# A nanobody against a Nitrospirota outer membrane lipoprotein

One tyrosine, standing on a helix, meets all three binding loops of the starting nanobody. It belongs to the target, an outer membrane lipoprotein from Nitrospirota. All structures and outcomes here are computed, and experiments might show something different.

Target sequence: MEMKKSTWRKGVILSILALLLTSPLMAEENPYDKAVRAYMKKDFRTAVKYLKEYVAQKPDAQAYYLLGYALYKQKRHAESAKYFEEAYILDPNISPVITK

Starting nanobody: QVQLQESGGGLVQPGGSLRLSCAASGFTSDLAYMGWFRQAPGKEREFVAASDLIIGGTNYADSVKGRFTISTDNAKNTVYLQMNSLNSGDTAVYYCAALLLFVSIRFAEENVSYWGQGTQVTVSS

The two are predicted to dock like this:
Amino acid sequence: MEMKKSTWRKGVILSILALLLTSPLMAEENPYDKAVRAYMKKDFRTAVKYLKEYVAQKPDAQAYYLLGYALYKQKRHAESAKYFEEAYILDPNISPVITK
Amino acid sequence: QVQLQESGGGLVQPGGSLRLSCAASGFTSDLAYMGWFRQAPGKEREFVAASDLIIGGTNYADSVKGRFTISTDNAKNTVYLQMNSLNSGDTAVYYCAALLLFVSIRFAEENVSYWGQGTQVTVSS
Repeated sequence: MEMKKSTWRKGVILSILALLLTSPLMAEENPYDKAVRAYMKKDFRTAVKYLKEYVAQKPDAQAYYLLGYALYKQKRHAESAKYFEEAYILDPNISPVITK
Repeated sequence: QVQLQESGGGLVQPGGSLRLSCAASGFTSDLAYMGWFRQAPGKEREFVAASDLIIGGTNYADSVKGRFTISTDNAKNTVYLQMNSLNSGDTAVYYCAALLLFVSIRFAEENVSYWGQGTQVTVSS
């Protein structure tokens, strides 16, 4: 079963505001969407769990960056900095916030 | 919805200083980044400086490093741009920009969620 990137991204946007009404019916909800919902509820522990699951399948700069934020919110600063560096390695054009 | 209001623009002599402010109002809890772009006549809008409202990091265009300083007052949802050692190349309309969390991790013009109306900075020789 294959989900195209464009369909995946549109599904993520809709899920933030209307999860039960606009969820993809025939696709498994990916860990990234679960992490975004957890983060929005300030459940940073659960957000980290799902983001780690997501990046275990493939490296992703935005997911690493969100890991950085979720860990920062838990005051896990050393781990947070590690994931910001991973994001920068994958996408050196991220701005404004990679400190050198 | 978020509204951005710039202030502090004006006319200044070369070598002078100005401080721009941008106050965000409305539903600001989901903002991740605030910063500044500028557009000189006949040129494309260009990045100047940005701040991460979550972790406090900053970034600057090479042309302003060492002369401009971005800072924030999170209690007031306000970002500032201190501009020192101004020269004629800094003459432009300066736009405040804000980016929502989860839209993008790149503070690039195409990803900006909200724009201010702009404030003119003129460095007269």

Numbering is sequential along each chain, with no antibody scheme. The tyrosine is target Tyr69, on an aromatic helical face beside a loop that includes Asp91 through Ile98. Each design is built from the best so far, the incumbent, and compared with it.

## The central tyrosine and the neighbouring loop

Design 1 combines Asp30 to Ser, Asp52 to His and Gly57 to Ser. In CDR2, Asp52 hydrogen-bonds to target Tyr69 and rests against it and Val97. Binder Asp30 and Gly57 only graze target Met40 and Val97, respectively. With these substitutions applied, predicted binding goes down sharply. No reliable pose emerges. Losing the carboxylate that partners the tyrosine hydroxyl is a plausible cause, though the three effects cannot be separated.

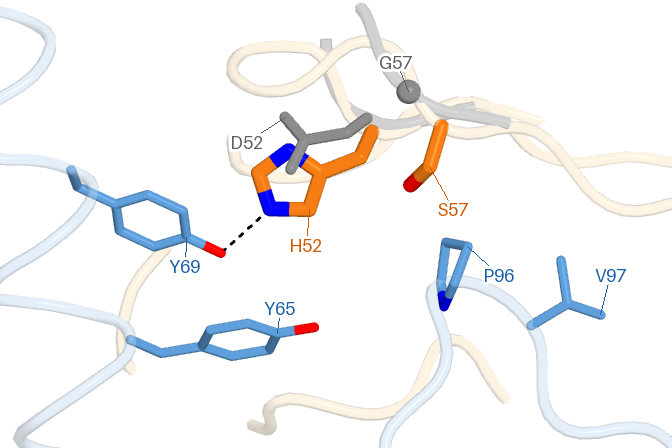
Asp52 to His and Gly57 to Ser, with old side chains gray, new ones orange, and target Tyr65, Tyr69, Pro96 and Val97 blue. Here and below, any dashes link polar atoms that lie close in one sampled model; some don't hold up in repeat predictions, and the text doesn't count them.

Design 2 changes Ile105 to Leu in CDR3. The isoleucine lies among target Ala61, Gln62, Tyr65 and Ile94, and its backbone bonds to that of target Ser95. Scoring suggests essentially unchanged binding, so the incumbent stays. Leucine keeps these contacts except Ala61, while hydrogen bonds from binder Asn59 and Phe102 disappear. The pocket appears to accept either aliphatic shape.

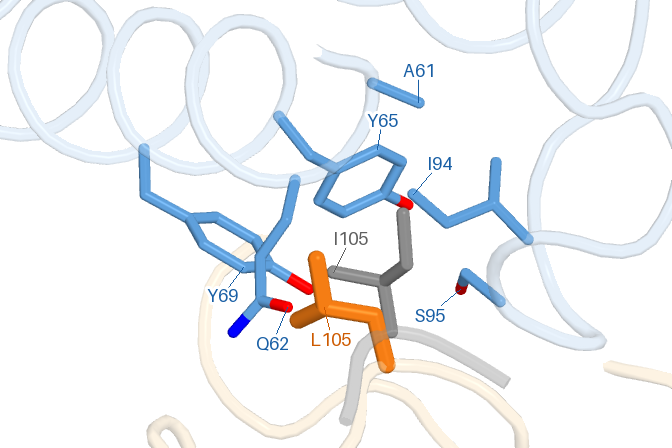
Ile105 to Leu among target Ala61, Gln62, Tyr65 and Ile94.

Design 3 pairs Tyr33 to Glu with Asp52 to Pro. Both original residues hydrogen-bond to target Tyr69, and the CDR1 tyrosine also covers target Pro96 and Val97. Versus the incumbent, the pair is predicted to bind far worse. The nanobody cannot be placed with confidence, perhaps because both hydrogen-bonding side chains are replaced at once.

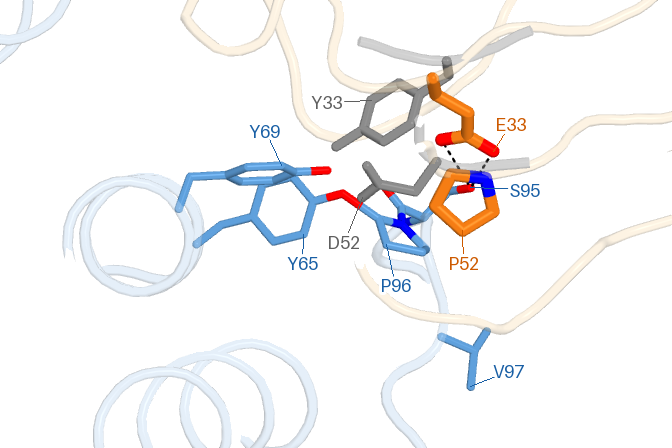
Tyr33 to Glu and Asp52 to Pro near target Tyr69, Pro96 and Val97.

Design 4 takes Ile54 to Thr, at a CDR2 position that leans on target Tyr69. Scored against the target, the variant shows a loss in predicted affinity. Its pose is uncertain, but the smaller, more polar threonine probably covers the aromatic ring less well.

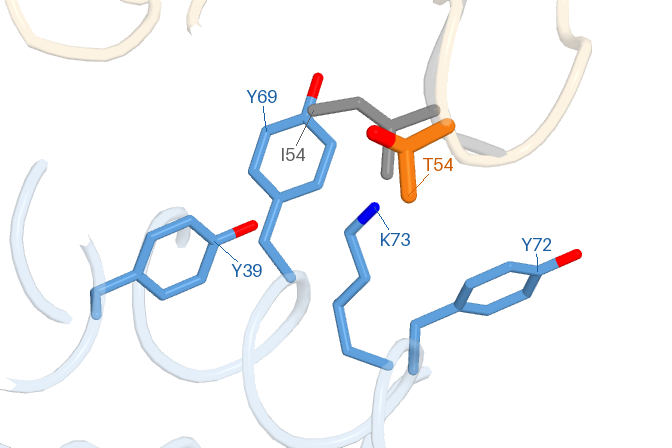
Ile54 to Thr near target Tyr39, Tyr69, Tyr72 and Lys73.

Design 5 makes Tyr33 to Asp, Ile54 to Ala and Leu101 to Tyr. All three original residues touch target Tyr69, and Leu101, in CDR3, also reaches target Tyr39. The modelled interaction loses much of its strength against the incumbent. No dependable arrangement is found. Shrinking two side chains and enlarging another may spoil the fit around the tyrosine.

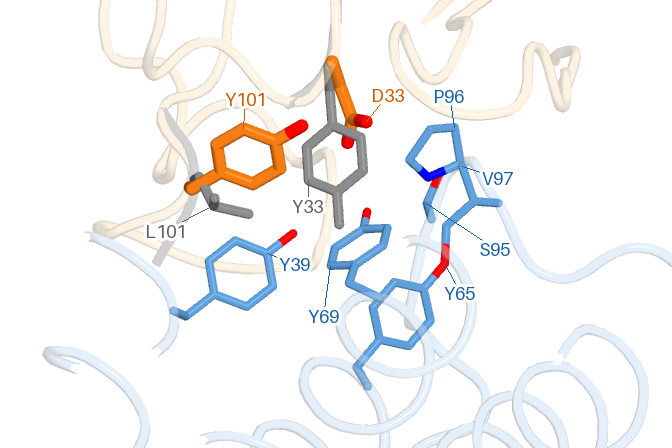
Leu101 to Tyr and Tyr33 to Asp, laid onto the earlier pose near target Tyr39, Tyr69 and Pro96.

Design 6 changes Ile54 to Lys, again replacing the isoleucine against target Tyr69. Due to this substitution, the predicted interaction is severely undermined, and the pose is unresolved. As with threonine, a branched hydrocarbon is lost, and a positive charge near target Lys73 may add to the cost.

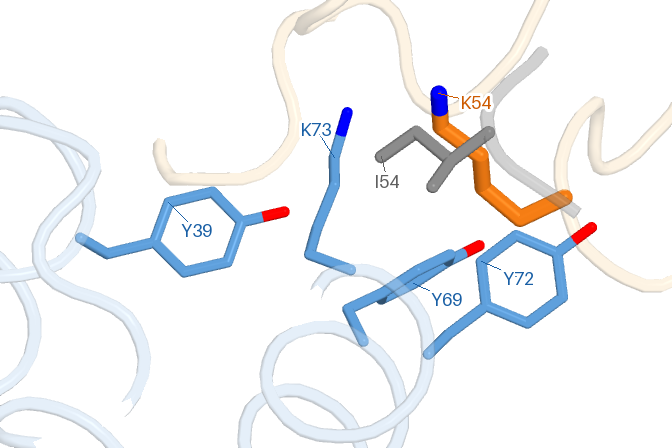
Ile54 to Lys beside target Tyr69, Tyr72 and Lys73.

## Along the target loop

Design 7 joins Ile105 to Lys with Phe107 to Thr. Both CDR3 positions pair backbone to backbone with target Ser95, and the isoleucine fills the pocket by target Tyr65 and Ile94. If both are applied, binding is expected to fall steeply. There is no trustworthy pose to inspect, though burying a charge in that largely nonpolar pocket is a likely penalty.

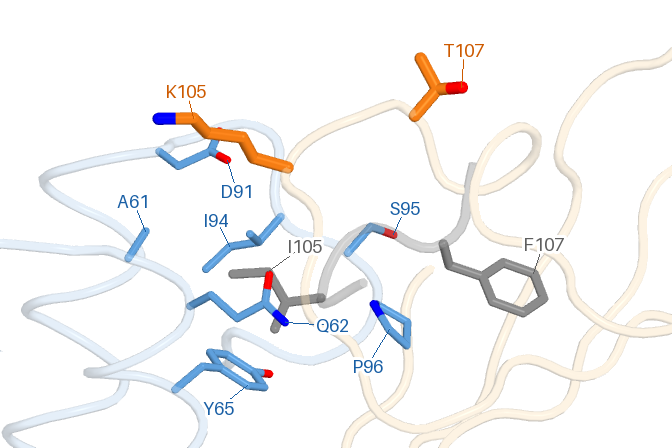
Ile105 to Lys and Phe107 to Thr, laid onto the earlier pose near target Tyr65, Ile94 and Ser95.

Design 8 combines Gly57 to Ala with Phe107 to Gln. The glycine brushes target Val97, and the phenylalanine holds target Ser95 through its backbone. Scoring suggests much poorer binding, with no settled pose. The contacts do not explain so large a drop; either original residue might support the shape of its own loop.

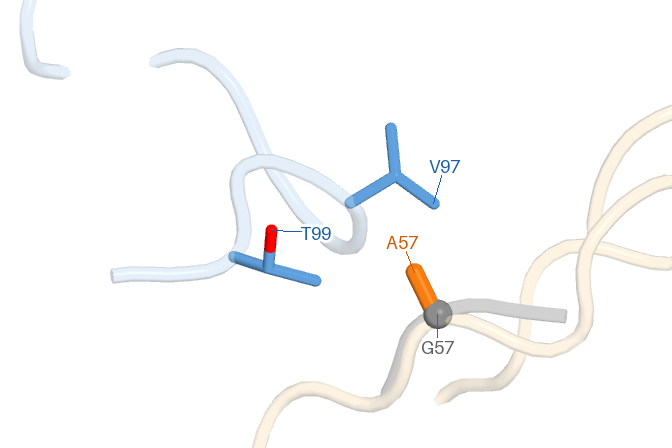
Gly57 to Ala, laid onto the earlier pose near target Val97 and Thr99.

## The helical face and its rim

Design 9 makes Tyr33 to Trp and Ile55 to Lys. The tyrosine bridges target Tyr69, Pro96 and Val97, while the CDR2 isoleucine sits against target Tyr69, Tyr72 and Phe84. Versus the incumbent, this design is predicted to bind about equally well, and it is not kept. Tryptophan gives up the hydrogen bond to target Tyr69 and lies on Ser95 and Pro96. Lysine retains the isoleucine's partners and adds target Tyr65, probably by laying its methylene chain along the rings.

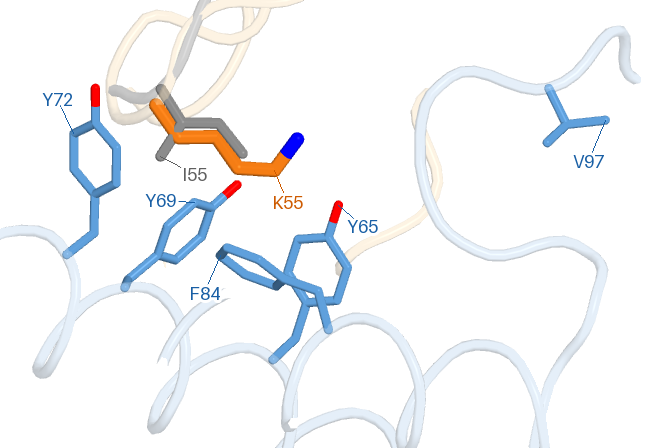
Ile55 to Lys among target Tyr65, Tyr69, Tyr72 and Phe84.

Design 10 changes Val103 to Thr, at a CDR3 position in faint contact with target Gln62. Scored against the target, it shows a gain in predicted affinity and becomes the incumbent. Threonine touches that glutamine just as lightly, so the contacts leave the gain unexplained. A hydroxyl may suit a partly exposed position better than a methyl.

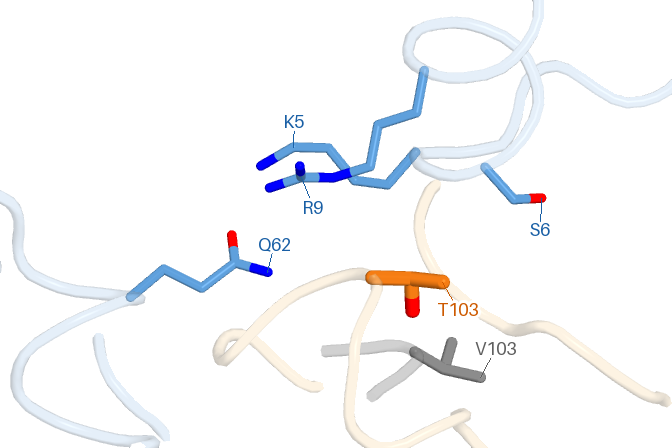
Val103 to Thr with target Lys5, Ser6, Arg9 and Gln62.

Design 11 brings Thr58 to Tyr, Leu101 to Ile and Asn111 to Asp. The threonine skims target Pro96 and Val97, the leucine contacts target Tyr39, Leu66 and Tyr69, and the asparagine has no lasting partner. The computed interaction loses strength against the incumbent. Isoleucine keeps the leucine's partners, tyrosine grazes only Pro96, and aspartate stays clear of the target. Binder Phe107 loses its backbone bond to target Ser95, but the cause of the decline remains unclear.

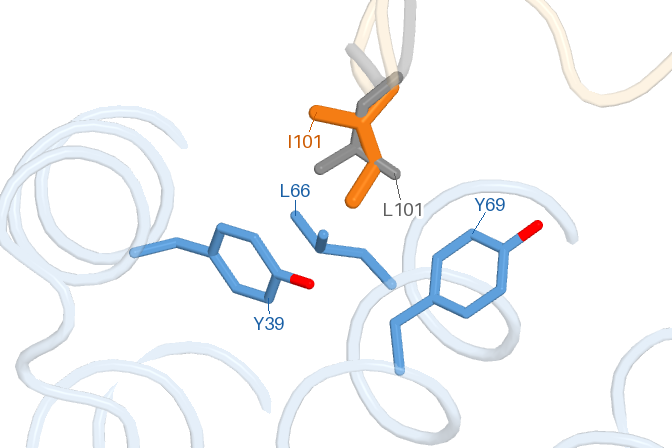
Leu101 to Ile against target Tyr39, Leu66 and Tyr69.

Design 12 makes Ser29 to Gly and Ala32 to Ser in CDR1. The first position has no steady contact, and the second just reaches target Tyr69. Due to this pair, the predicted interaction is reinforced, and both substitutions are carried forward with Thr103. Neither new residue adds a contact. Binder Tyr33 gains a hydrogen bond to target Tyr65, while binder Ala50 leaves target Pro96 and binder Phe107 loses its backbone bond to target Ser95. The benefit may be indirect, through a reseating of CDR1.

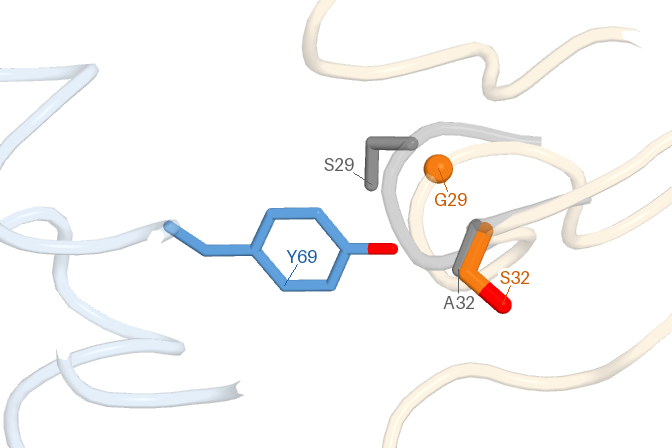
Ala32 to Ser and Ser29 to Gly, shown with target Tyr69.

Design 13 combines Ile55 to Phe, Ser104 to Tyr and Arg106 to Lys. The isoleucine lies on target Tyr69, Tyr72 and Phe84. In CDR3, the serine brushes target Gln62, and the arginine forms a salt bridge with target Asp91 while resting on Asn93. With all three applied, predicted binding drops heavily, and no convincing pose remains. The new rings may crowd the interface, and lysine may not reproduce arginine's reach.

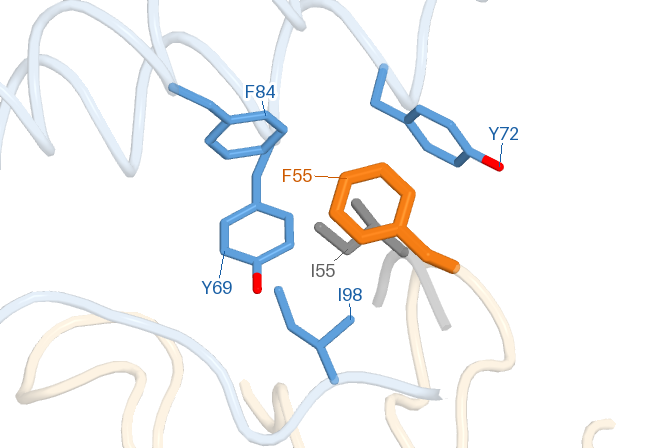
Ile55 to Phe near target Tyr69, Tyr72, Phe84 and Ile98.

## Where CDR1 and CDR3 meet the helices

Design 14 makes Ser32 to Gly, Tyr33 to Phe and Thr103 to Ser. The tyrosine now hydrogen-bonds to target Tyr65 and the Ser95 backbone, while the serine and threonine lightly touch target Tyr69 and Gln62, respectively. Scoring suggests about the same binding, and the incumbent stands. Phenylalanine, lacking the hydroxyl, simply rests on target Tyr65, which gains a hydrogen bond from binder Asp52. Binder Leu101 slips off target Tyr39. The gains and losses may roughly cancel.

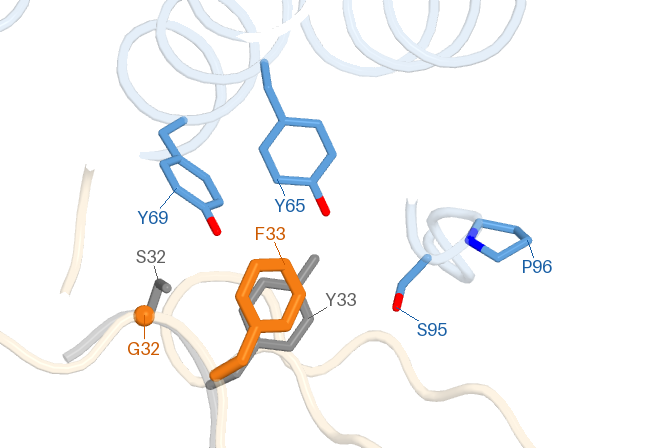
Tyr33 to Phe and Ser32 to Gly near target Tyr65, Tyr69, Ser95 and Pro96.

Design 15 brings Asp52 to Phe, Gly57 to Val and Leu101 to Phe. The aspartate bonds to target Tyr69, the leucine touches target Tyr39 and Tyr69, and the glycine has no stable contact. Versus the incumbent, the variant is predicted to bind far worse. Its placement is uncertain. Every substitution adds bulk and one removes a hydrogen-bond acceptor, so crowding and lost polar pairing are both plausible.

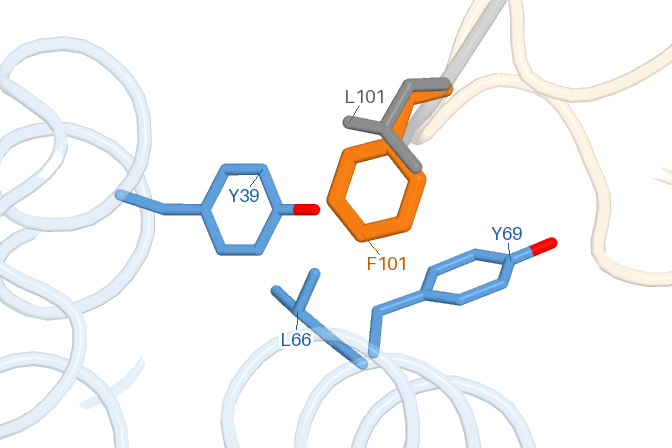
Leu101 to Phe, laid onto the earlier pose beside target Tyr39, Leu66 and Tyr69.

Design 16 makes Tyr33 to Lys, Leu101 to Pro and Phe102 to Trp. The tyrosine bonds to target Tyr65 and Ser95, and the leucine meets target Tyr39 and Tyr69. The CDR3 phenylalanine sits among target Val36, Tyr39, Met40 and Leu66, with its backbone bonded to Gln62. Scored against the target, this variant shows a large gain in predicted affinity and becomes the incumbent.

Tryptophan occupies the same hydrophobic pocket, and its backbone now bonds to target Tyr32. Proline keeps the leucine's partners and takes over the backbone bond to target Gln62. Lysine bonds to the target Ser95 backbone and lies along Ser95 and Pro96. Elsewhere, binder Ala50 regains target Pro96, binder Ile54 reaches target Lys73, and the binder Ser104 backbone bonds to target Gln62. The larger ring may fill the pocket better while proline stiffens CDR3, but no substitution can be credited alone.

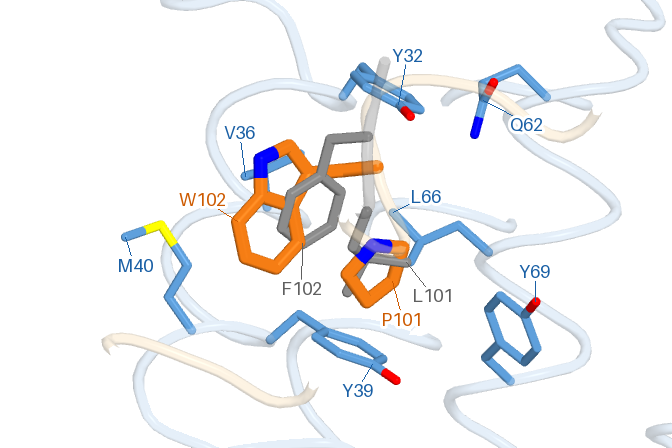
Phe102 to Trp and Leu101 to Pro among target Tyr32, Val36, Tyr39, Met40, Gln62, Leu66 and Tyr69.

Design 17 pairs Ser32 to Arg with Phe107 to Asn. The serine now rests on target Tyr69, and the phenylalanine backbone again bonds to target Ser95. The modelled interaction loses a great deal of strength against the incumbent. Arginine adds a hydrogen bond to target Tyr69, but asparagine scarcely reaches Ser95, and binder Lys33 loses its hold on target Ser95 and Pro96. A looser grip on the target loop probably outweighs the new bond, and either substitution could be responsible.

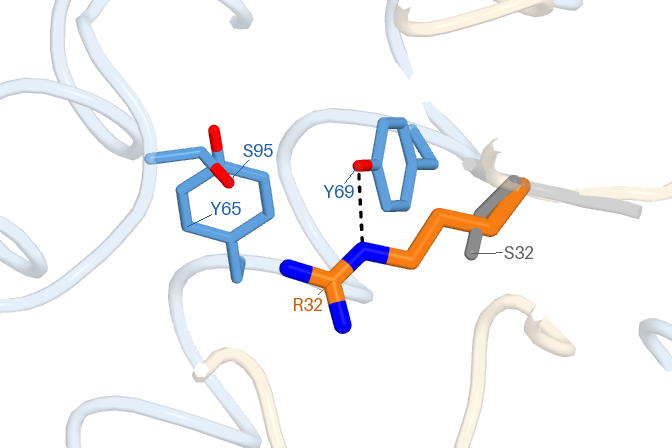
Ser32 to Arg near target Tyr65, Tyr69 and Ser95.

## The interface as a whole

Design 16 is the best overall, with a confidently modelled interface and far better predicted binding than the start. It carries Ser29 to Gly, Ala32 to Ser, Tyr33 to Lys, Leu101 to Pro, Phe102 to Trp and Val103 to Thr.

Final nanobody: QVQLQESGGGLVQPGGSLRLSCAASGFTGDLSKMGWFRQAPGKEREFVAASDLIIGGTNYADSVKGRFTISTDNAKNTVYLQMNSLNSGDTAVYYCAALLPWTSIRFAEENVSYWGQGTQVTVSS

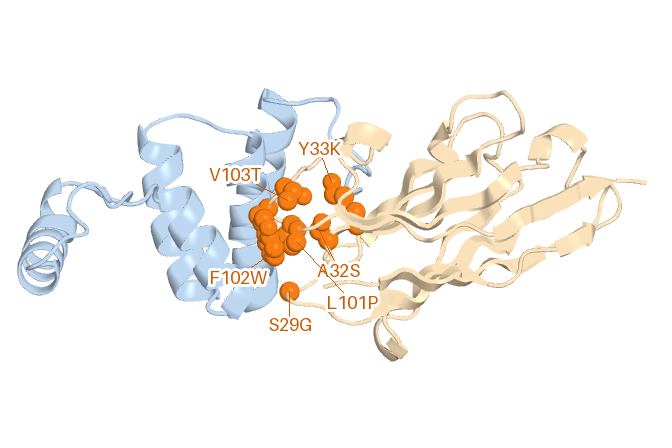
The whole final complex, with the target pale blue, the binder pale orange and side chains that differ from the start as orange spheres.

The predictions favor a binder that surrounds target Tyr69 while holding the adjacent loop. In CDR2, that means a small hydrogen-bond acceptor at Asp52 and a branched hydrophobe at Ile54, the position where single substitutions most clearly cost predicted affinity. Binder Ile55 covers the neighbouring aromatic patch, although lysine is tolerated there alongside Trp33. At the edges, binder Asp30 pairs with target Lys42 and Lys73, and binder Arg106 with target Asp91.

In CDR3, they favor a large aromatic at 102, best as tryptophan together with Pro101 and CDR1 Lys33, then threonine over valine at 103, and isoleucine or leucine at 105. The backbones of binder residues 105 and 107 pair with target Ser95. In CDR1, the small Gly29 and Ser32 help as a pair, and position 33 accommodates aromatics or lysine in the combinations tried.

The predictions argue most directly against threonine or lysine at binder position 54. They also disfavor designs with an acid at 33, an aromatic at 101 or lysine at 105, and those replacing Asp52, Gly57 or Phe107, although these warnings all rest on substitutions made in combination.